A histidine on one of the target's helices meets both acidic and aromatic side chains of the starting binder, with a valine and several lysines nearby. The target is an OmpR/PhoB-type domain-containing protein from Oceanispirochaeta, and the design is a helical minibinder of 69 residues. Every structure and binding effect here is a computed estimate, presumably sensible but never measured.

Target: MSMYRSVQFIDAPPLIQLELKERYPDWYKKCLFRNNDNLELTFTDLTLLPASVLFKNVKAFKHKIIIPFGPAEFLEQSFFAGASDYLKDPWNCQELIIRTQPFLENMRLSFGSDCIDCSHGSLRINNKLISITCSQYRLLNILMKNLNSFVNYQILANHTGTKSDRADKSIHVHIHNLKKILKEELPELYGIQLKIVNSSSKGYSLIFTCG

Starting binder: SITLSELFKEVKEAFLKEQDKGEPEEGQEEEYFQRVFKIAFLEVTKKNGLDVTDEKEILAYYNMFMERF

A model of the two together, with the target as the first chain:
Amino acid sequence: MSMYRSVQFIDAPPLIQLELKERYPDWYKKCLFRNNDNLELTFTDLTLLPASVLFKNVKAFKHKIIIPFGPAEFLEQSFFAGASDYLKDPWNCQELIIRTQPFLENMRLSFGSDCIDCSHGSLRINNKLISITCSQYRLLNILMKNLNSFVNYQILANHTGTKSDRADKSIHVHIHNLKKILKEELPELYGIQLKIVNSSSKGYSLIFTCG
Amino acid sequence: SITLSELFKEVKEAFLKEQDKGEPEEGQEEEYFQRVFKIAFLEVTKKNGLDVTDEKEILAYYNMFMERF
């Protein structure tokens, strides 16, 4: 049985790779480090790669969770190519770890006989894989982590990767789409005991009430 | 000619700007976003020389836009 690796790290900058090995060994052990000259498909939770490599190989990374890295000018094109986040130059290992964390942590909650598992870039509701966008995944994940507590709009904007000065307006759309998914997949729970609630001063909260 | 991705990029900017004029009421979000989209979409399509005025077609574009947002 081959060892599972959570991260495929294509063309990792040499100084980043060295720092990961020396200062973040547990994170380093999650990585399969690859060069771009042999783009073999692997079963990992996350792929890190230069934006230029993504743009030359868009089809190879379709259906994969990707976080490209590179100059700021490639940020928008990376998201159009399916990126879940972007590491804009200059970045470091702390930024890498923080931005990858939502895709590498388990987040599973039970609500009576229902289960929501928002882990590893995927959403499963009662073991059914549900198609969602990166923004929907990140929002649901952070709301689940803060069940019954508000998450302010600035934190939500940072976690969706929204770069607009209208980040709060984008969040309203993402939450609306997420509510539709939850209502469709959990019709006896959502809107009854489980709700996403808005406060203009506090942000959004996922609220579960037992009665 | 403009691709769907380029069109929706322009529409998104106009859509978000149009939202500055108000907030959706709880329970009325779908109707609100449909209205905001229609305003933004018609502004952008007119600017790009496209004639999309059929309500069923606009609703189809709305659904595609929201799924890709």

That histidine is H176. Mutations are always in the binder, and each trial builds on the running best and is compared with it.

## Trial 1: E23T

Binder loop residue E23 forms a salt bridge with target K169 and a hydrogen bond with H172. What does E23T do?

Prediction: The mutation is neutral and is not kept. T23 makes no lasting target contact, so the glutamate's bonds appear dispensable.

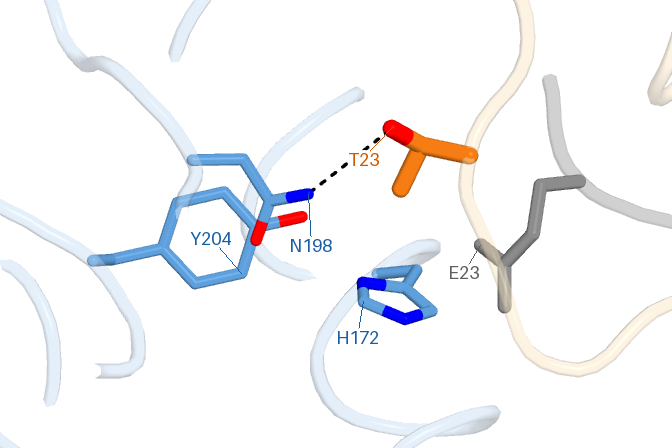
E23T near target H172, N198 and Y204, with the old binder overlaid on the new pose (old side chain gray, new orange, target blue). Here and below, any dashes link polar atoms that lie close in one sampled model; some don't hold up in repeat predictions, and the text doesn't count them.

## Trial 2: E30I

E30, in binder helix 3, lies against target H176, hydrogen-bonds to it and forms a salt bridge with K180. How does E30I fare?

Prediction: It ranks far worse, with no reliable placement on the target. Isoleucine can supply neither polar interaction, which probably explains the loss.

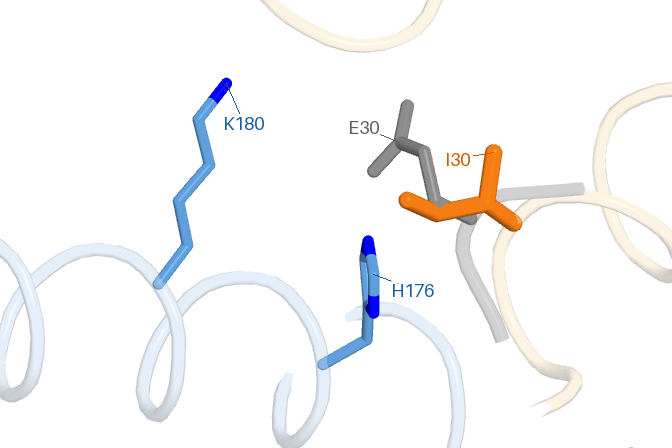
E30I with target H176 and K180.

## Trial 3: F15W and Q19E

In binder helix 1, F15 rests on target V173, while Q19 touches K169 and shares a backbone hydrogen bond with it. What follows from F15W plus Q19E?

Prediction: A much weaker binder is expected, and its position is uncertain. The larger ring may crowd V173, or the new charge may be poorly accommodated; the effects cannot be separated.

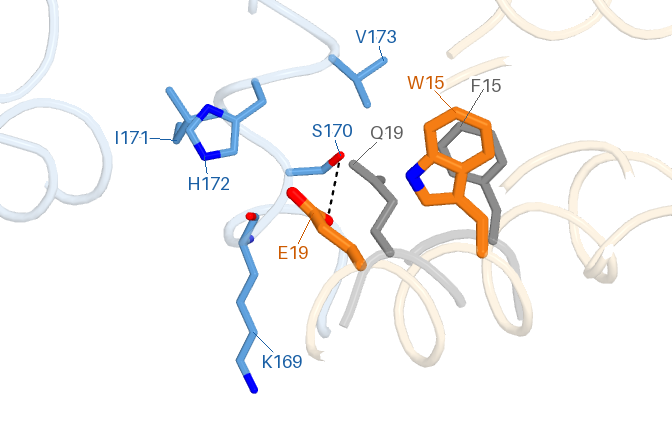
F15W and Q19E with target residues K169 through V173.

## Trial 4: K17R

Binder K17, also in helix 1, leans on target R166. Does K17R matter?

Prediction: The ranking barely moves, and the starting design remains the running best. R17 keeps the contact, as suits another long, positive side chain.

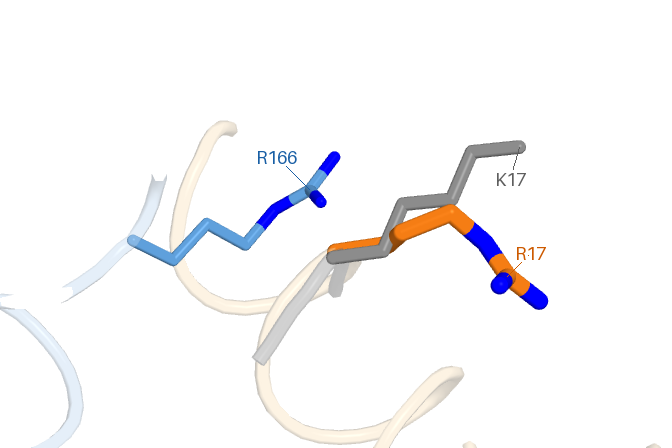
K17R with target R166.

## Trial 5: G27F

G27, in binder helix 2, has no consistent target contact. What happens with G27F?

Prediction: The mutation is beneficial and is carried forward. F27 has no consistent contact either, although binder E29 gains a hydrogen bond to target H176. Replacing flexible glycine may steady this segment, but the contacts give no direct explanation.

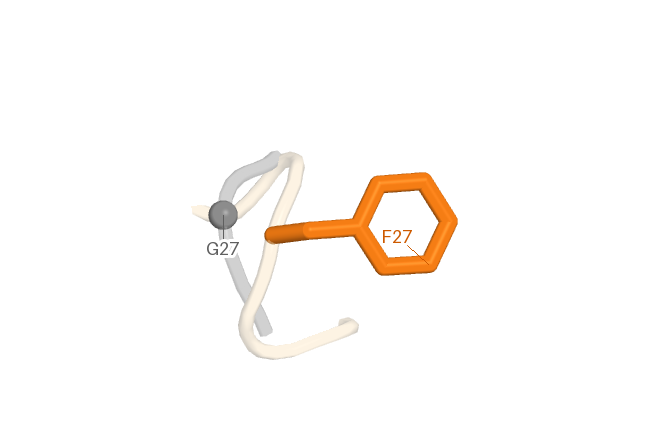
G27F, with no target residue close enough to draw.

## Trial 6: Q19M

In the running best, binder Q19 lies against target K169. How does Q19M compare?

Prediction: It ranks better and becomes the running best. M19 touches K169 and also reaches H172 and V173, while binder L16 loses contact with S170. Flexible, nonpolar methionine probably suits the valine and the lysine's hydrocarbon stem.

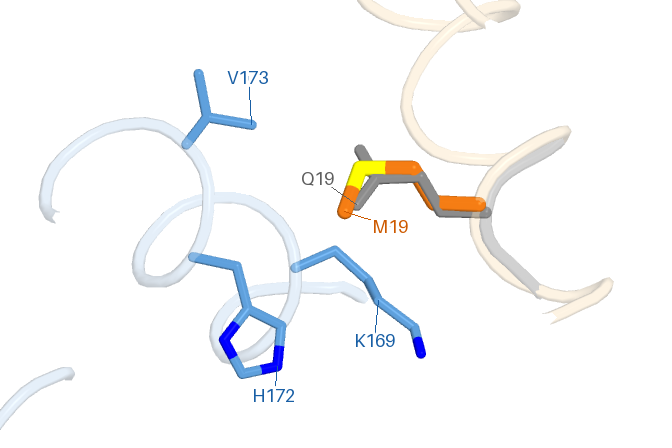
Q19M with target K169, H172 and V173.

## Trial 7: E29S and D51E

Binder loop residue E29 packs and hydrogen-bonds with target H176 and forms a salt bridge with K179. D51, in another loop, has no regular target contact. What do E29S and D51E do together?

Prediction: The pair is expected to give a much stronger binder, and both mutations are kept. S29 only grazes H176, and E51 stays off the interface. Binder P24 now meets target Y153 and E25 hydrogen-bonds to S200, although D20 approaches the like-charged D168, K17 leaves R166 and M19 leaves H172. A smaller residue at 29 may let helix 2 settle differently, but neither mutation is tested alone.

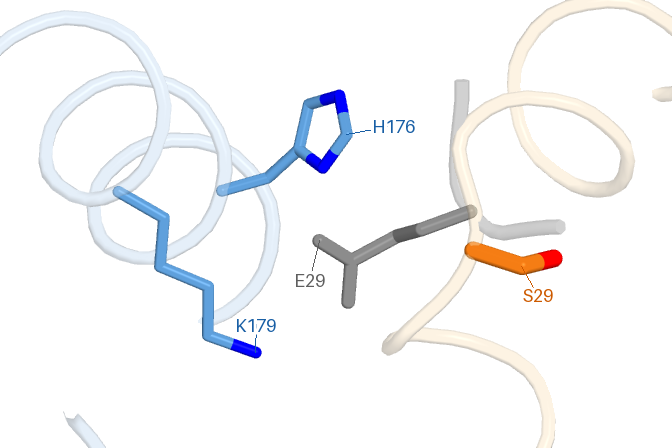
E29S with target H176 and K179.

## Trial 8: Q28L and M66Q

Q28, in binder helix 2, hydrogen-bonds to target K179 and Y204 and lies against N198 and Y204. M66, in helix 4, touches V173 and has a backbone hydrogen bond with N177. What comes of Q28L with M66Q?

Prediction: This variant ranks far worse. L28 retains only N198, and Q66 bonds to N177 but leaves V173. Binder E25 also loses S200, and F27 loses a contact it has acquired with K169. Leucine cannot replace the amide's bonds and glutamine is less suited to valine, so either mutation could be responsible.

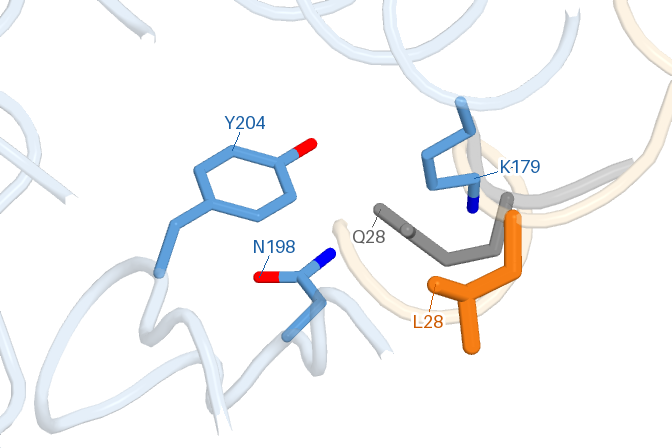
Q28L with target K179, N198 and Y204.

## Trial 9: P24A

P24, in binder helix 2, sits against target Y153. What is the effect of P24A?

Prediction: It is strongly deleterious. A24 trades Y153 for contact with S200 and a backbone hydrogen bond with N198, while binder E25 and F27 lose S200 and K169, respectively. Proline's rigid ring probably positions this whole stretch.

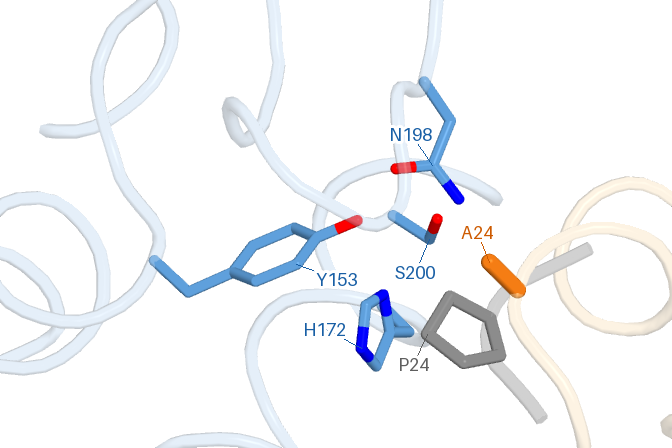
P24A with target Y153, H172, N198 and S200.

## Trial 10: E25Y

Neighboring binder residue E25 hydrogen-bonds to target loop residue S200. How does E25Y perform?

Prediction: A weaker binder is expected. Y25 finds no stable partner, binder P24 shifts toward N198 and S200, F27 loses K169, and Q28 loses Y204. Without the bond to serine, helix 2 seems to sit differently.

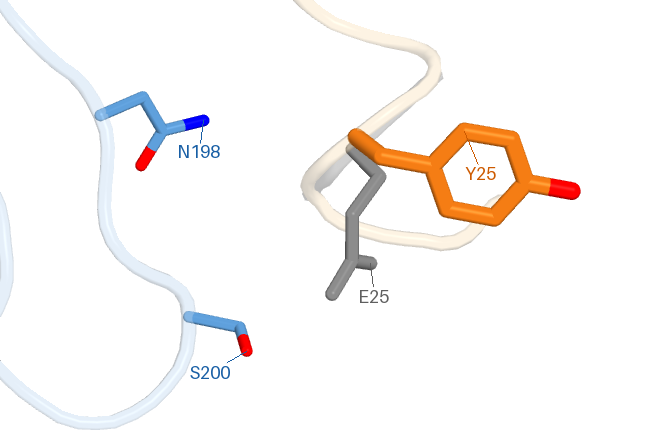
E25Y with target N198 and S200.

## Trial 11: E30D

Binder E30 still engages target H176 and K180. What does shortening it with E30D do?

Prediction: The change is neutral and is not adopted. D30 keeps the packing and hydrogen bond with H176 but loses the salt bridge. Alongside E30I, this suggests that the histidine interaction matters more than reaching K180.

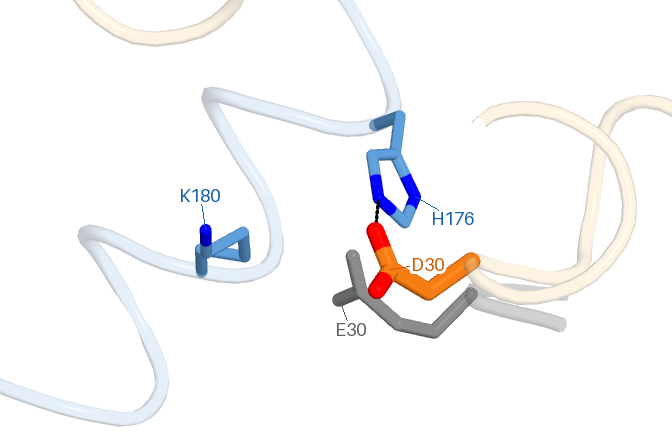
E30D with target H176 and K180.

## Trial 12: L16Q and F27A

L16, in binder helix 1, touches target R166 and K169, and F27 now rests on K169 and H172. How do L16Q and F27A fare together?

Prediction: They rank far worse. Q16 keeps R166 and hydrogen-bonds to S170, but leaves K169, while A27 has no lasting contact. Binder P24 loses Y153, and Q28 loses K179. Less nonpolar cover around K169 is a plausible cause, though neither mutation is isolated.

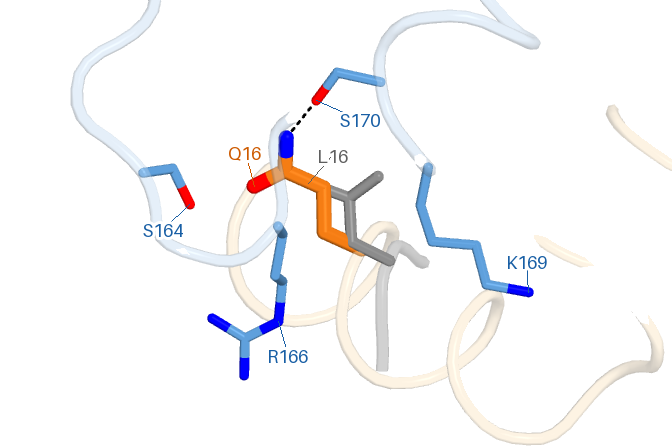
L16Q with target S164, R166, K169 and S170.

## Trial 13: F27Y

With binder F27 against target K169 and H172, what does the added hydroxyl of F27Y do?

Prediction: The ranking is about the same, so F27 stays. Y27 preserves both contacts and adds a hydrogen bond to K169. The shared aromatic ring appears to be what counts.

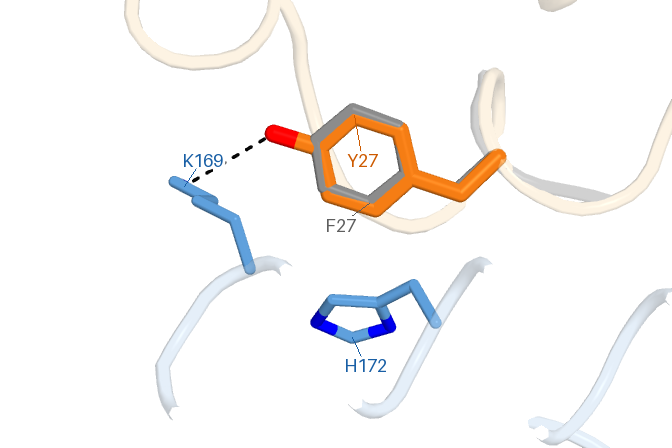
F27Y with target K169 and H172.

## Trial 14: F69R

The binder's terminal F69 covers target S170, V173 and H174. What happens with F69R?

Prediction: The mutation is deleterious. R69 still touches V173 and has backbone hydrogen bonds with Q136 and H174, but packing against S170 and H174 disappears, as does binder F27's contact with K169. A flat, nonpolar ring probably fits this patch better than a charged chain.

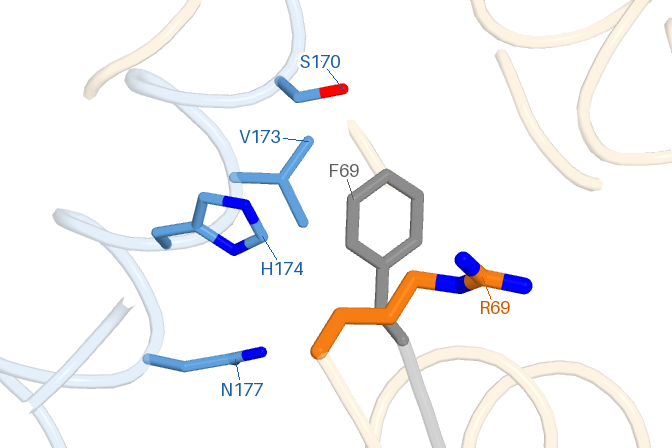
F69R with target S170, V173, H174 and N177.

## Trial 15: Y62F

Y62, in binder helix 4, only brushes target H176. Does Y62F change anything?

Prediction: It is neutral and is left out. F62 has no regular target contact, and binder E30 loses its packing against H176 while retaining the hydrogen bond. The tyrosine hydroxyl seems to contribute little.

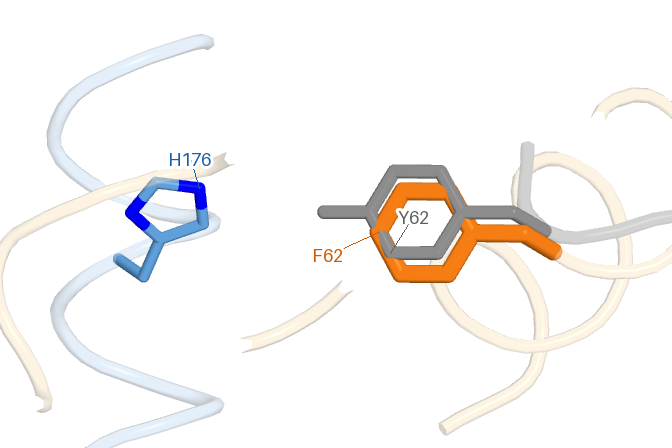
Y62F with target H176.

## Trial 16: E25N and E30N

Binder E25 bonds to target S200, and E30 to H176 and K180. What results from E25N with E30N?

Prediction: The variant is expected to be a much weaker binder, with no dependable binding geometry. Since aspartate is tolerated at 30 and isoleucine is not, the lost negative charge there is a suspect, but E25N may contribute too.

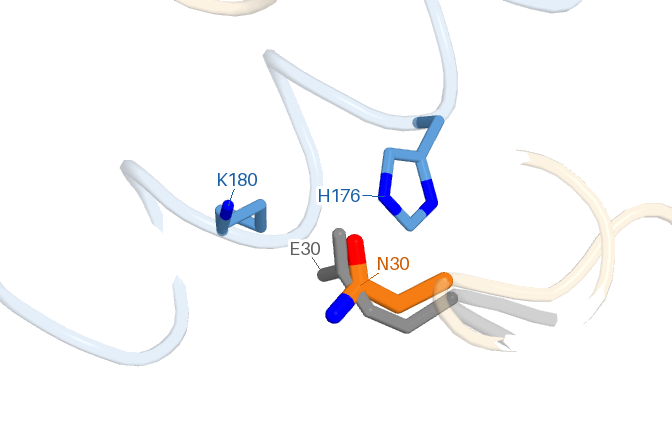
E30N with target H176 and K180, the variant overlaid on the earlier design's pose.

## What the target wants

The overall best design comes from trial 7 and carries Q19M, G27F, E29S and D51E. It ranks far better than the start, with a confidently modelled interface.

Final binder: SITLSELFKEVKEAFLKEMDKGEPEEFQSEEYFQRVFKIAFLEVTKKNGLEVTDEKEILAYYNMFMERF

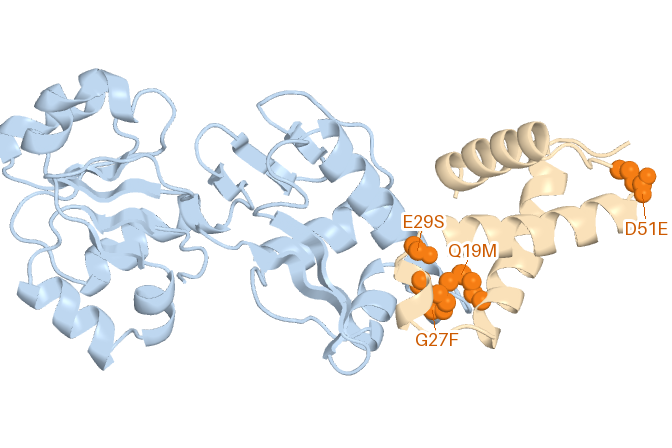
The final complex, with the target pale blue, the binder pale orange and side chains that differ from the start as orange spheres.

The predictions favor nonpolar cover over target V173 and the stem of K169. Binder F15, L16, M19, F33, M66 and F69 supply it, although only positions 19 and 69 are tested alone. Position 27 does well with phenylalanine or tyrosine against K169 and H172.

At target H176, they favor an acidic residue at binder position 30, either glutamate or aspartate. Along helix 2, they favor rigid P24 against Y153, E25 bonded to S200 and, less certainly, Q28 bonded to K179 and Y204. S29 and E51 are supported only as a pair, while positions 17, 23 and 62 tolerate the substitutions tried.

The modelled results argue against removing the acid at 30, replacing P24 with alanine, or placing tyrosine at 25 or arginine at 69. They also caution against chasing polar contacts for their own sake: the extra bond from Y27 brings no predicted gain, and the best design does without E29's salt bridge.